# Varying a nanobody against acyl carrier protein

The target, a eukaryotic acyl carrier protein: MQAVRAAVLKRMRVGVTAPWVQAPVVTNASRLFSAEAHGTYLDKHVVTDRVLSVVKKMQKVDSAKVTPNAHFQNDLGLDSLDTVEVVMAFEEEFAIEIPDADADKITSCADAIEYIASQPRAK

The starting nanobody (both chains are numbered sequentially): EVQLVESGGGLVQPGRSLTLSCAASGFGSSFKPVGWYRQAPGKQRELVAAIRGGKTDYADSVKGRFTISRDNAKNSIYLQMNSLRPEDTALYYCAARSGPTGTMYWGQGTQVTVSS

Computed backbone of the complex, before any changes:
């Protein structure tokens, strides 16, 4: 178990944190006209699935409690440091920077989903 | 090139102190320190101290003993570790973000060993 996180946490050549090639096939012909293929905004369904996946990876989190409306502290038991960590994980997952003022307002999965879906540079 | 270099680790006795340093280079004006992580043998890496927008947060296991700070003039992040315990033994990494996408960068780590 302990070594599993090392692959995700590879510090070598920082920035290659994960194969966010999770969208390698979004360039399929059948998807060329979708918003994600044209680079404006991610579909809210895609954002939701990826936000929930990130949150489920948190060490303290019971995956069964992770819903689109789950509150980080009240529903998932995350403290302030955990919330910092999950927001950083969102930044990494979606390749965006979340300003500190906006990060302070993200206290639930719903907050994260709305914020990230509104970001034209989220990938 | 963006680089983070940790230093200050070593072998110390329980109850003593160490100061870890993290020197950042190549970040320019986009340097955004994150904090310090640690990974003990056989355990998952954990965030122990964070600094974001001047706000500091700590894991419960280190509150009151560890203090994170930064020196923007030197692009450096520090971790003052007081009252060290054997349970603090780990490889310590600093982390920071840079670039338009907020890419996370890690150092190679500095070993802290607390043992009689």
């Amino acid at each position: 178990m302990q070594a599993v996180r090392a692959a995700v946490l590879k510090r070598m050549r920082v920035g290659v944190t994960a194969p966010w090639v999770q969208a390698p096939v979004v360039t399929n012909a059948s998807r060329l006209f979708s918003a994600e293929a044209h680079g404006t905004y991610l579909d809210k369904h895609v954002v939701t699935d990826r936000v929930l996946s990130v949150v489920k990876k948190m060490q303290k989190v019971d995956s069964a409690k992770v819903t689109p409306n789950a509150h980080f502290q009240n529903d998932l038991g995350l403290d302030s440091l955990d919330t910092v960590e999950v927001v950083m994980a969102f930044e990494e997952e979606f390749a965006i920077e979340i300003p500190d003022a906006d990060a302070d307002k993200i206290t639930s999965c719903a907050d994260a989903i709305e914020y990230i879906a509104s970001q034209p540079r989220a990938k | 090139e963006v680089q983070l270099v940790e230093s200050g680790g070593g072998l110390v006795q329980p109850g003593r102190s160490l100061t870890l340093s993290c020197a950042a280079s190549g970040f320019g004006s986009s340097f955004k320190p994150v904090g310090w992580y640690r990974q003990a043998p056989g355990k998952q890496r954990e965030l122990v101290a964070a600094i974001r927008g001047g706000k500091t947060d700590y894991a419960d296991s280190v509150k009151g003993r560890f203090t994170i700070s930064r020196d923007n003039a030197k692009n450096s992040i520090y971790l003052q570790m007081n009252s060290l315990r054997p349970e603090d033994t780990a490889l310590y990494y600093c982390a920071a973000r840079s670039g338009p996408t907020g890419t996370m960068y890690w150092g190679q780590g500095t070993q802290v060993t607390v043992s009689s």

The structures and binding effects described here, however plausible, are computed predictions, not measurements.

## Step 1

Problem: What is the predicted effect on binding of changing the binder's phenylalanine 31 to methionine and methionine 104 to aspartate?

Solution: Strongly negative. Phe31 has no steady contact, but Met104 rests against target Met88, and the variant finds no reliable pose. A charge beside that hydrophobic residue may be costly, though neither replacement is tested alone.

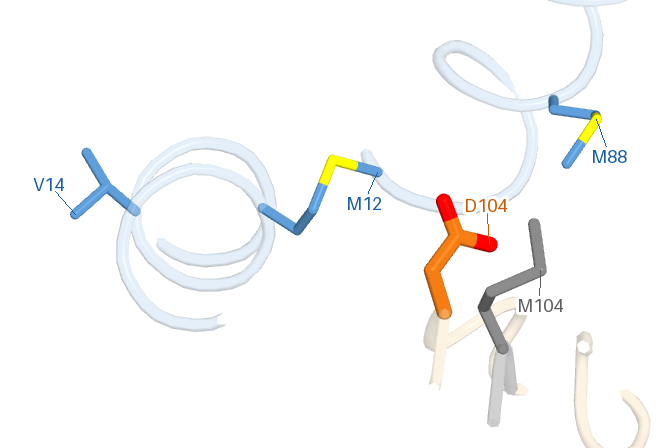
Methionine 104 to aspartate, with the old side chain gray, the new one orange, and target Met12, Val14 and Met88 blue. Throughout, dashed lines are the polar contacts of just the one model drawn; the text counts only contacts that most of the models share.

## Step 2

Problem: What is the expected outcome of changing the binder's tyrosine 105 to tryptophan?

Solution: Probably unchanged binding. Neither aromatic ring makes lasting contact from this CDR3 position, and the starting design stays.

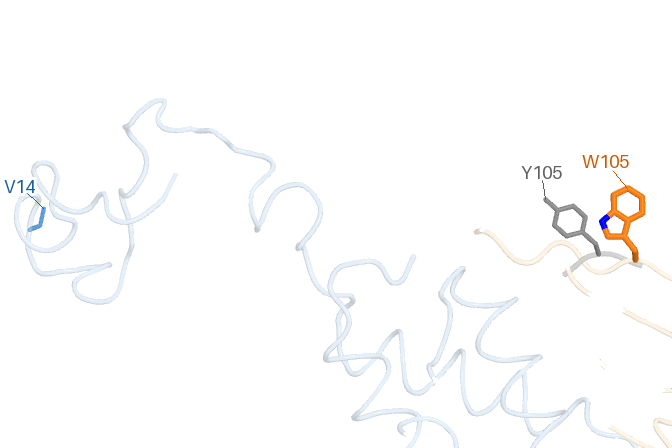
Tyrosine 105 to tryptophan, with target Val14.

## Step 3

Problem: Is the binder worse after changing its arginine 52 to lysine?

Solution: Yes, it is predicted to bind worse. Arg52, in CDR2, forms salt bridges with target Glu91 and Asp100 and hydrogen-bonds to the Ile98 backbone. With lysine, the pose is uncertain. Charge alone seems insufficient, perhaps because arginine's broad tip can engage more partners.

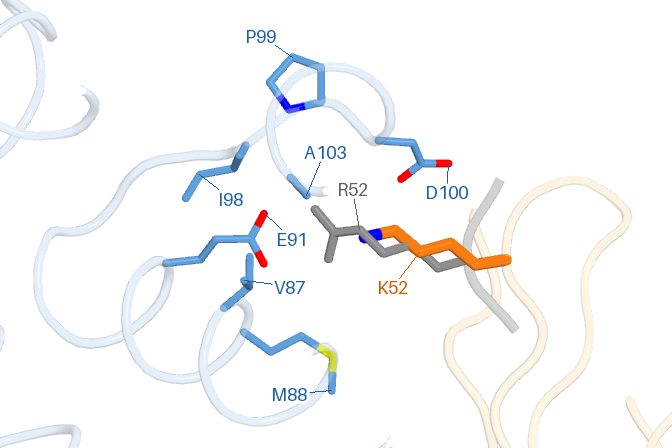
Arginine 52 to lysine, near target Glu91, Ile98 and Asp100.

## Step 4

Problem: Would changing its arginine 97 to threonine make the binder worse or better?

Solution: Neither, as modelled. CDR3 loses a salt bridge to target Glu91, and binder Arg52 stops packing against target Asp100. A new backbone hydrogen bond between binder Pro100 and target Glu97 may compensate. Arg97 stays.

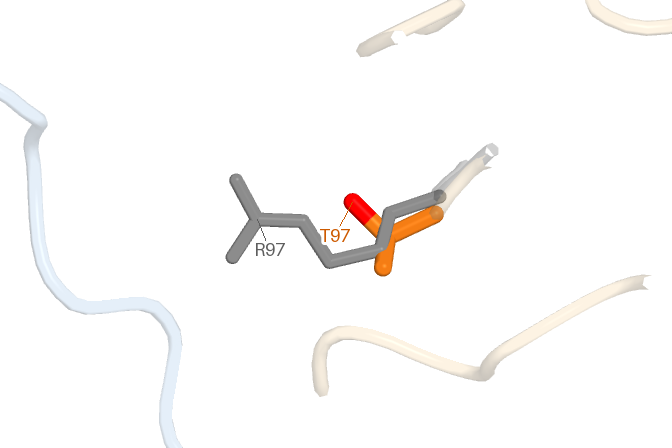
Arginine 97 to threonine, with the old binder laid onto the new pose.

## Step 5

Problem: How does changing the binder's aspartate 57 to tyrosine and tyrosine 105 to asparagine affect recognition?

Solution: Predicted recognition improves greatly, and both replacements carry forward. In CDR2, Asp57 hydrogen-bonds to target Ser80 and touches Leu81, whereas Tyr57 lies across Ser80, Leu81 and Val84. A ring plausibly suits this partly hydrophobic helix better than a carboxylate does. Binder position 105 makes no steady contact either way.

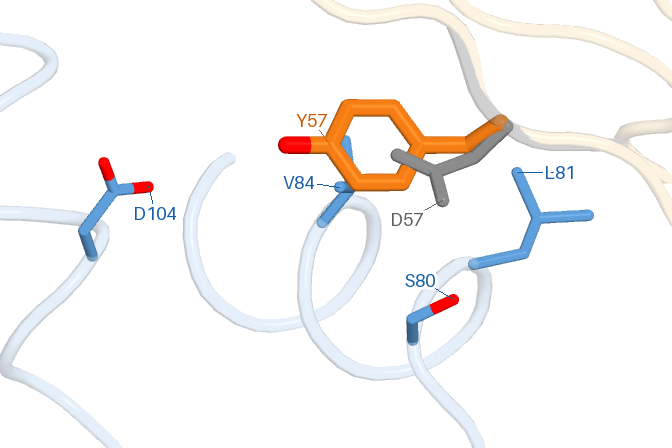
Aspartate 57 to tyrosine, beside target Ser80, Leu81 and Val84.

## Step 6

Problem: Is changing the binder's arginine 52 to phenylalanine, tyrosine 57 to histidine and tyrosine 58 to methionine likely to harm binding?

Solution: Yes, severe harm is predicted. Phe52 trades arginine's polar bonds for packing against target Val84, Val87, Met88 and Ala103. His57 loses target Ser80, while residue 58 still only grazes target Leu81. The lost salt bridges may matter, but the effects cannot be separated.

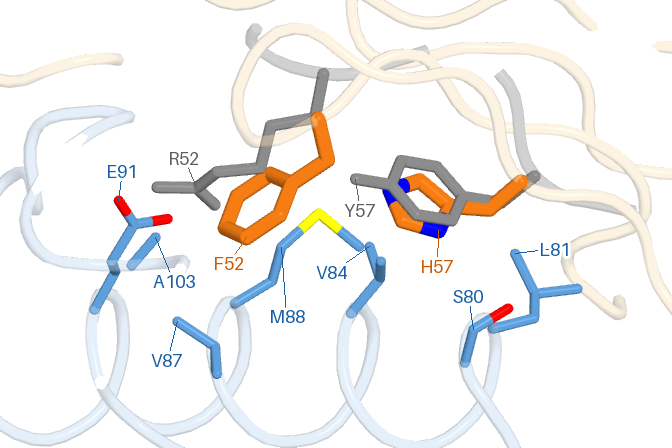
Arginine 52 to phenylalanine and tyrosine 57 to histidine, near target Leu81, Val84, Met88 and Glu91.

## Step 7

Problem: What is the predicted effect on binding of changing the binder's glycine 102 to leucine?

Solution: Positive. Glycine offers no stable contact, while Leu102 reaches from CDR3 to target Glu91 and Glu97. Even glutamates have carbon stems that a hydrophobic side chain can cover, which may explain the gain. Leu102 joins the best design so far.

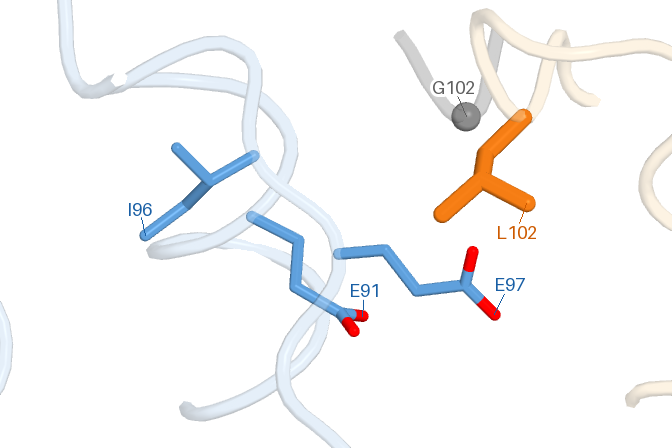
Glycine 102 to leucine, beside target Glu91, Ile96 and Glu97.

## Step 8

Problem: What outcome is expected from changing the binder's proline 33 to valine?

Solution: Probably unchanged binding. Neither CDR1 residue holds a contact. The pose shifts, and binder Arg52 exchanges its bonds to target Glu91, Ile98 and Asp100 for an Asp104 salt bridge and contact with Ala103, apparently an even trade. Pro33 stays.

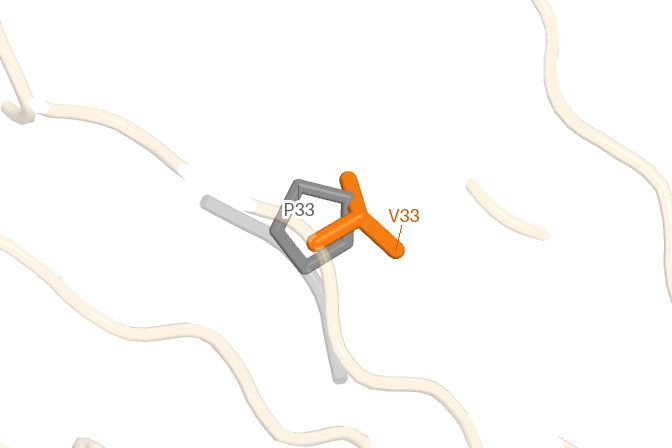
Proline 33 to valine, with no target residue close enough to draw.

## Step 9

Problem: After changing its asparagine 105 to tyrosine, is the binder worse than the best design so far?

Solution: No, it is predicted to bind about the same. Neither residue engages the target, and Asn105 stays. This reversal points to Tyr57 as the source of the gain in step 5.

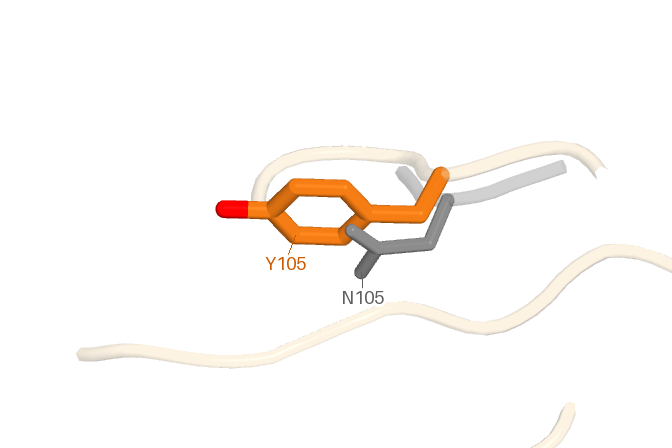
Asparagine 105 to tyrosine, with no target residue in range.

## Step 10

Problem: Would changing its tyrosine 57 to phenylalanine make the binder worse or better?

Solution: Neither, by prediction. Both rings cover target Ser80, Leu81 and Val84, so the hydroxyl appears dispensable. Binder Arg52 switches partners as in step 8. Tyr57 is retained.

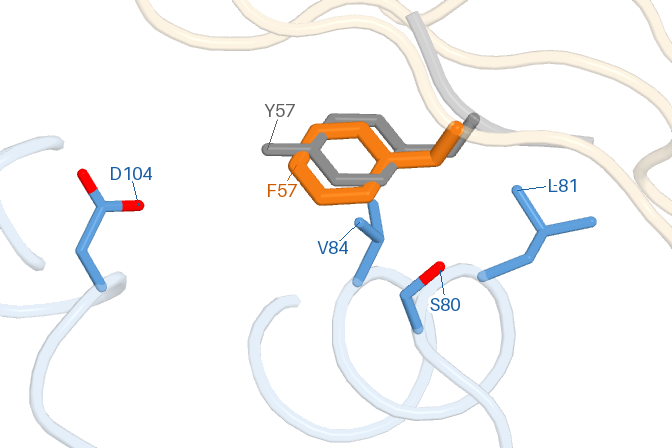
Tyrosine 57 to phenylalanine, beside target Ser80, Leu81 and Val84.

## Step 11

Problem: How does recognition respond to changing the binder's lysine 32 to arginine, glycine 54 to glutamate and leucine 102 to serine?

Solution: Predicted recognition suffers. In CDR1, Arg32 keeps lysine's salt bridge to target Glu97 and adds one to Glu91, which binder Arg52 releases. Position 54 stays out of contact, and Ser102 only brushes target Glu91 and Ile96. Losing leucine's packing may outweigh the added bridge.

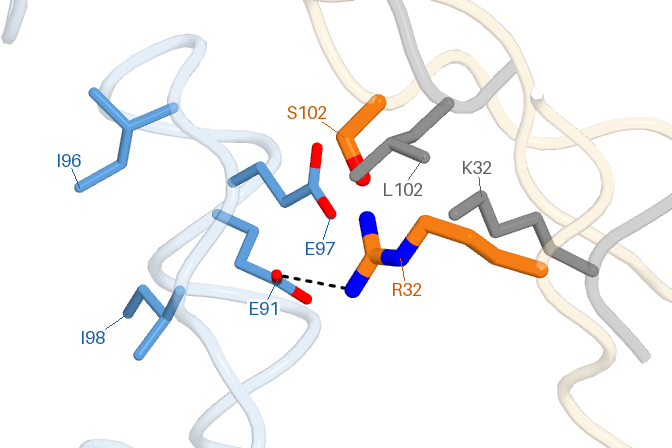
Leucine 102 to serine and lysine 32 to arginine, near target Glu91, Ile96 and Glu97.

## Step 12

Problem: Is changing the binder's tyrosine 57 to isoleucine, alanine 59 to isoleucine and arginine 97 to leucine likely to be harmful?

Solution: Yes, a large loss of binding is predicted. The replacements remove the Tyr57 ring, enlarge a residue that skims target Leu81, and take away the arginine contacting target Met88 and Glu91. No dependable pose emerges to show which matters most.

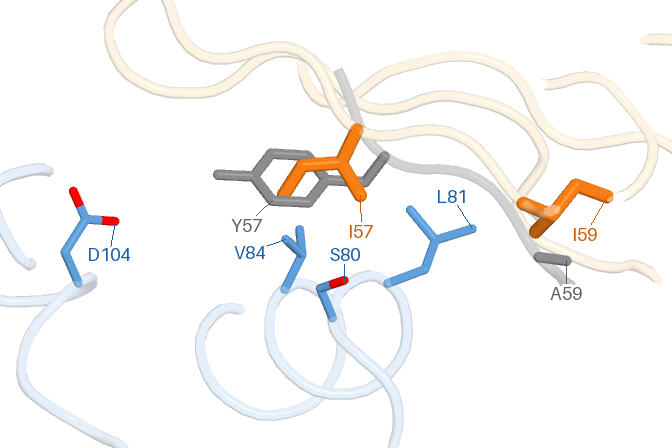
Tyrosine 57 and alanine 59 to isoleucine, near target Ser80, Leu81 and Val84.

## Step 13

Problem: What is the computed effect on binding of changing the binder's arginine 97 to glutamate and leucine 102 to serine?

Solution: Strongly negative. Both original residues contact target Glu91, and the variant cannot be placed with confidence. The new glutamate probably repels this acidic patch, while serine offers less packing surface.

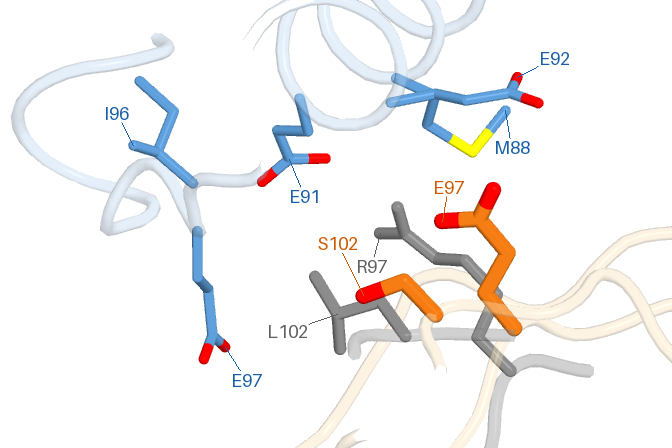
Arginine 97 to glutamate and leucine 102 to serine, laid onto the earlier pose near target Met88, Glu91, Glu92 and Glu97.

## Step 14

Problem: What is the expected outcome of changing the binder's glycine 28 to isoleucine, proline 33 to valine and tyrosine 58 to glutamate?

Solution: Probably improved binding, and all three carry forward. Val33 takes over from binder Val34 against target Met88. Binder Lys32 gains bonds to target Glu91 and the Ile98 backbone as Arg52 gives them up. Residue 28 still lacks steady contact, and residue 58 still grazes target Leu81. Val33 alone is neutral in step 8, so at least one companion seems to contribute, though their contacts do not show how.

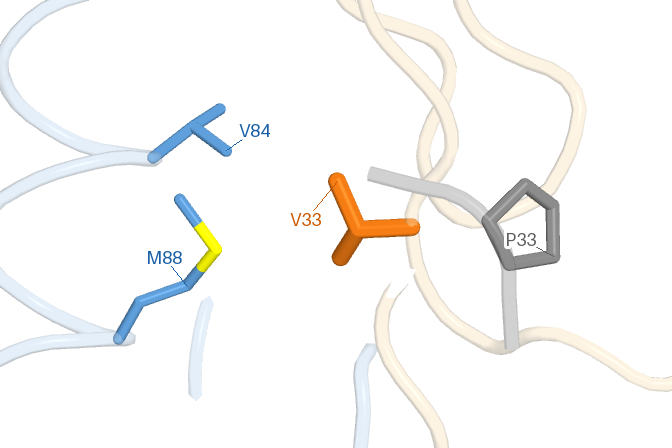
Proline 33 to valine, near target Val84 and Met88.

## Step 15

Problem: Is the binder worse than the best design so far after changing only its leucine 102 to serine?

Solution: Yes, it is predicted to bind far worse. Leu102 now nestles against target Glu91, Ala95, Ile96 and Glu97, and serine holds none of them. A regained salt bridge from binder Arg52 to target Asp100 evidently cannot replace that packing.

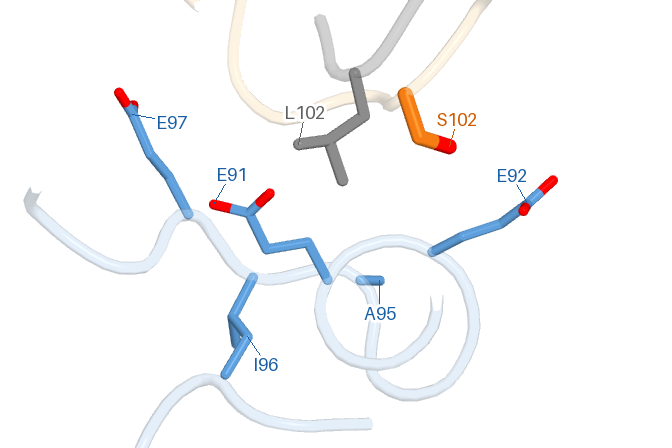
Leucine 102 to serine, beside target Glu91, Ala95, Ile96 and Glu97.

## Step 16

Problem: Would changing its arginine 52 to phenylalanine and leucine 102 to histidine make the binder worse or better?

Solution: Far worse, as modelled, with no convincing pose. Phenylalanine cannot reproduce arginine's salt bridge to target Asp104, and the more polar histidine may fit leucine's site poorly. Either or both could be responsible.

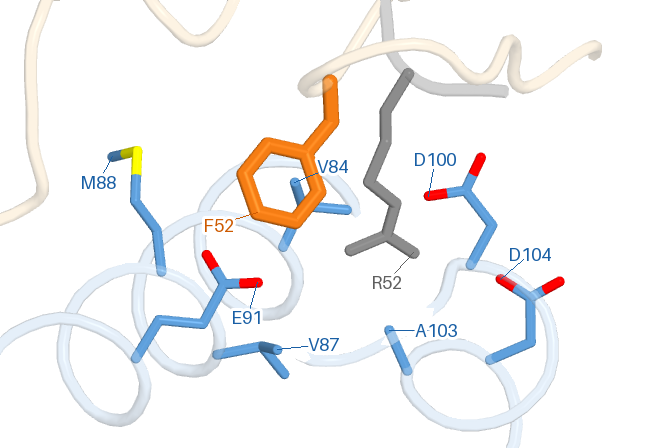
Arginine 52 to phenylalanine, near target Asp100, Ala103 and Asp104.

## Step 17

Problem: What happens to recognition on changing the binder's tyrosine 57 to proline?

Solution: Predicted recognition suffers. Proline touches target Ser80 and Leu81 but misses Val84, and binder Asp60 loses its hold on target Asp79. Shorter reach and a constrained backbone may both contribute.

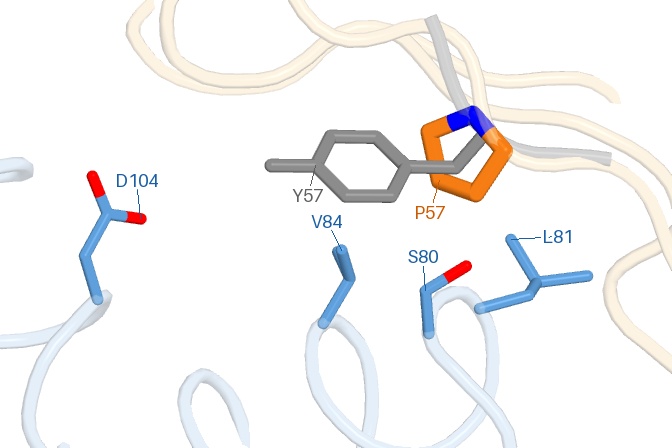
Tyrosine 57 to proline, beside target Ser80, Leu81 and Val84.

## Step 18

Problem: Is changing the binder's lysine 32 to phenylalanine and tyrosine 57 to arginine likely to harm binding?

Solution: Yes, the predicted harm is large. Phe32 still touches target Glu97 but loses lysine's salt bridges and hydrogen bond. Arg57 keeps tyrosine's contacts and adds a bridge to target Asp104, yet the pose shifts and binder Leu102 slips off target Ala95 and Ile96. The losses apparently dominate.

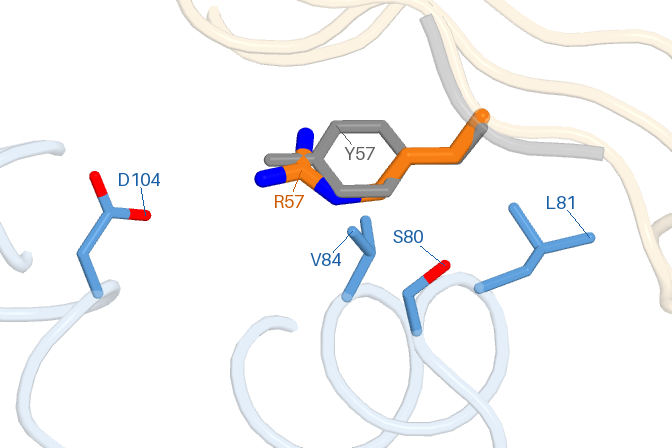
Tyrosine 57 to arginine, near target Ser80, Leu81, Val84 and Asp104.

## Step 19

Problem: What is the predicted effect on binding of changing the binder's arginine 52 to histidine and alanine 59 to tyrosine?

Solution: Strongly negative, with no reliable pose. Histidine, shorter and mostly uncharged, probably cannot maintain the bridge to target Asp104. Tyrosine may also crowd target Asp79 and Leu81, which alanine only skims.

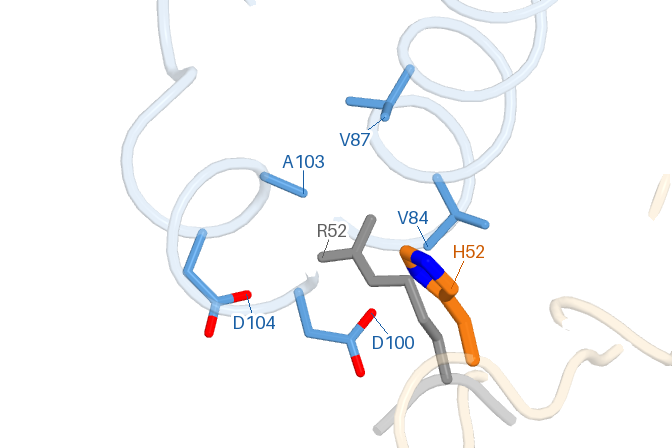
Arginine 52 to histidine, near target Asp100, Ala103 and Asp104.

## What this target wants

The best design overall comes from step 14 and is predicted to bind far better than the start, with a confidently modelled interface. It carries Ile28, Val33, Tyr57, Glu58, Leu102 and Asn105.

Its sequence: EVQLVESGGGLVQPGRSLTLSCAASGFISSFKVVGWYRQAPGKQRELVAAIRGGKTYEADSVKGRFTISRDNAKNSIYLQMNSLRPEDTALYYCAARSGPTLTMNWGQGTQVTVSS

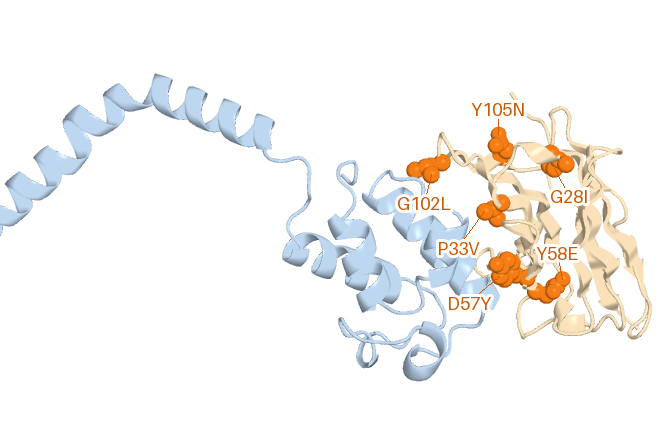
The final complex, with the target pale blue, the binder pale orange and side chains that differ from the start as orange spheres.

The predictions favor hydrophobic packing at two binder positions. Position 57 suits tyrosine or phenylalanine, spread over the target helix at Ser80, Leu81 and Val84. Position 102 suits leucine, set against target Glu91 and the loop from Ala95 to Glu97. Binder Val33 and Leu47 add contacts along the helix.

They also favor positive charges facing the target's acidic residues: binder Lys32 at target Glu91 and Glu97, and specifically arginine at binder position 52, whose partners vary among target Glu91, Asp100 and Asp104. Binder Arg97 also pairs with target Glu91, although threonine is tolerated in the starting design. Position 105 appears permissive.

The clearest things to avoid in the binder are serine at 102, proline at 57 and lysine at 52. Acidic residues at 97 or 104, rings at 32 or 52, and bulk at 59 also look unfavorable in the predictions, though each is seen only alongside other replacements.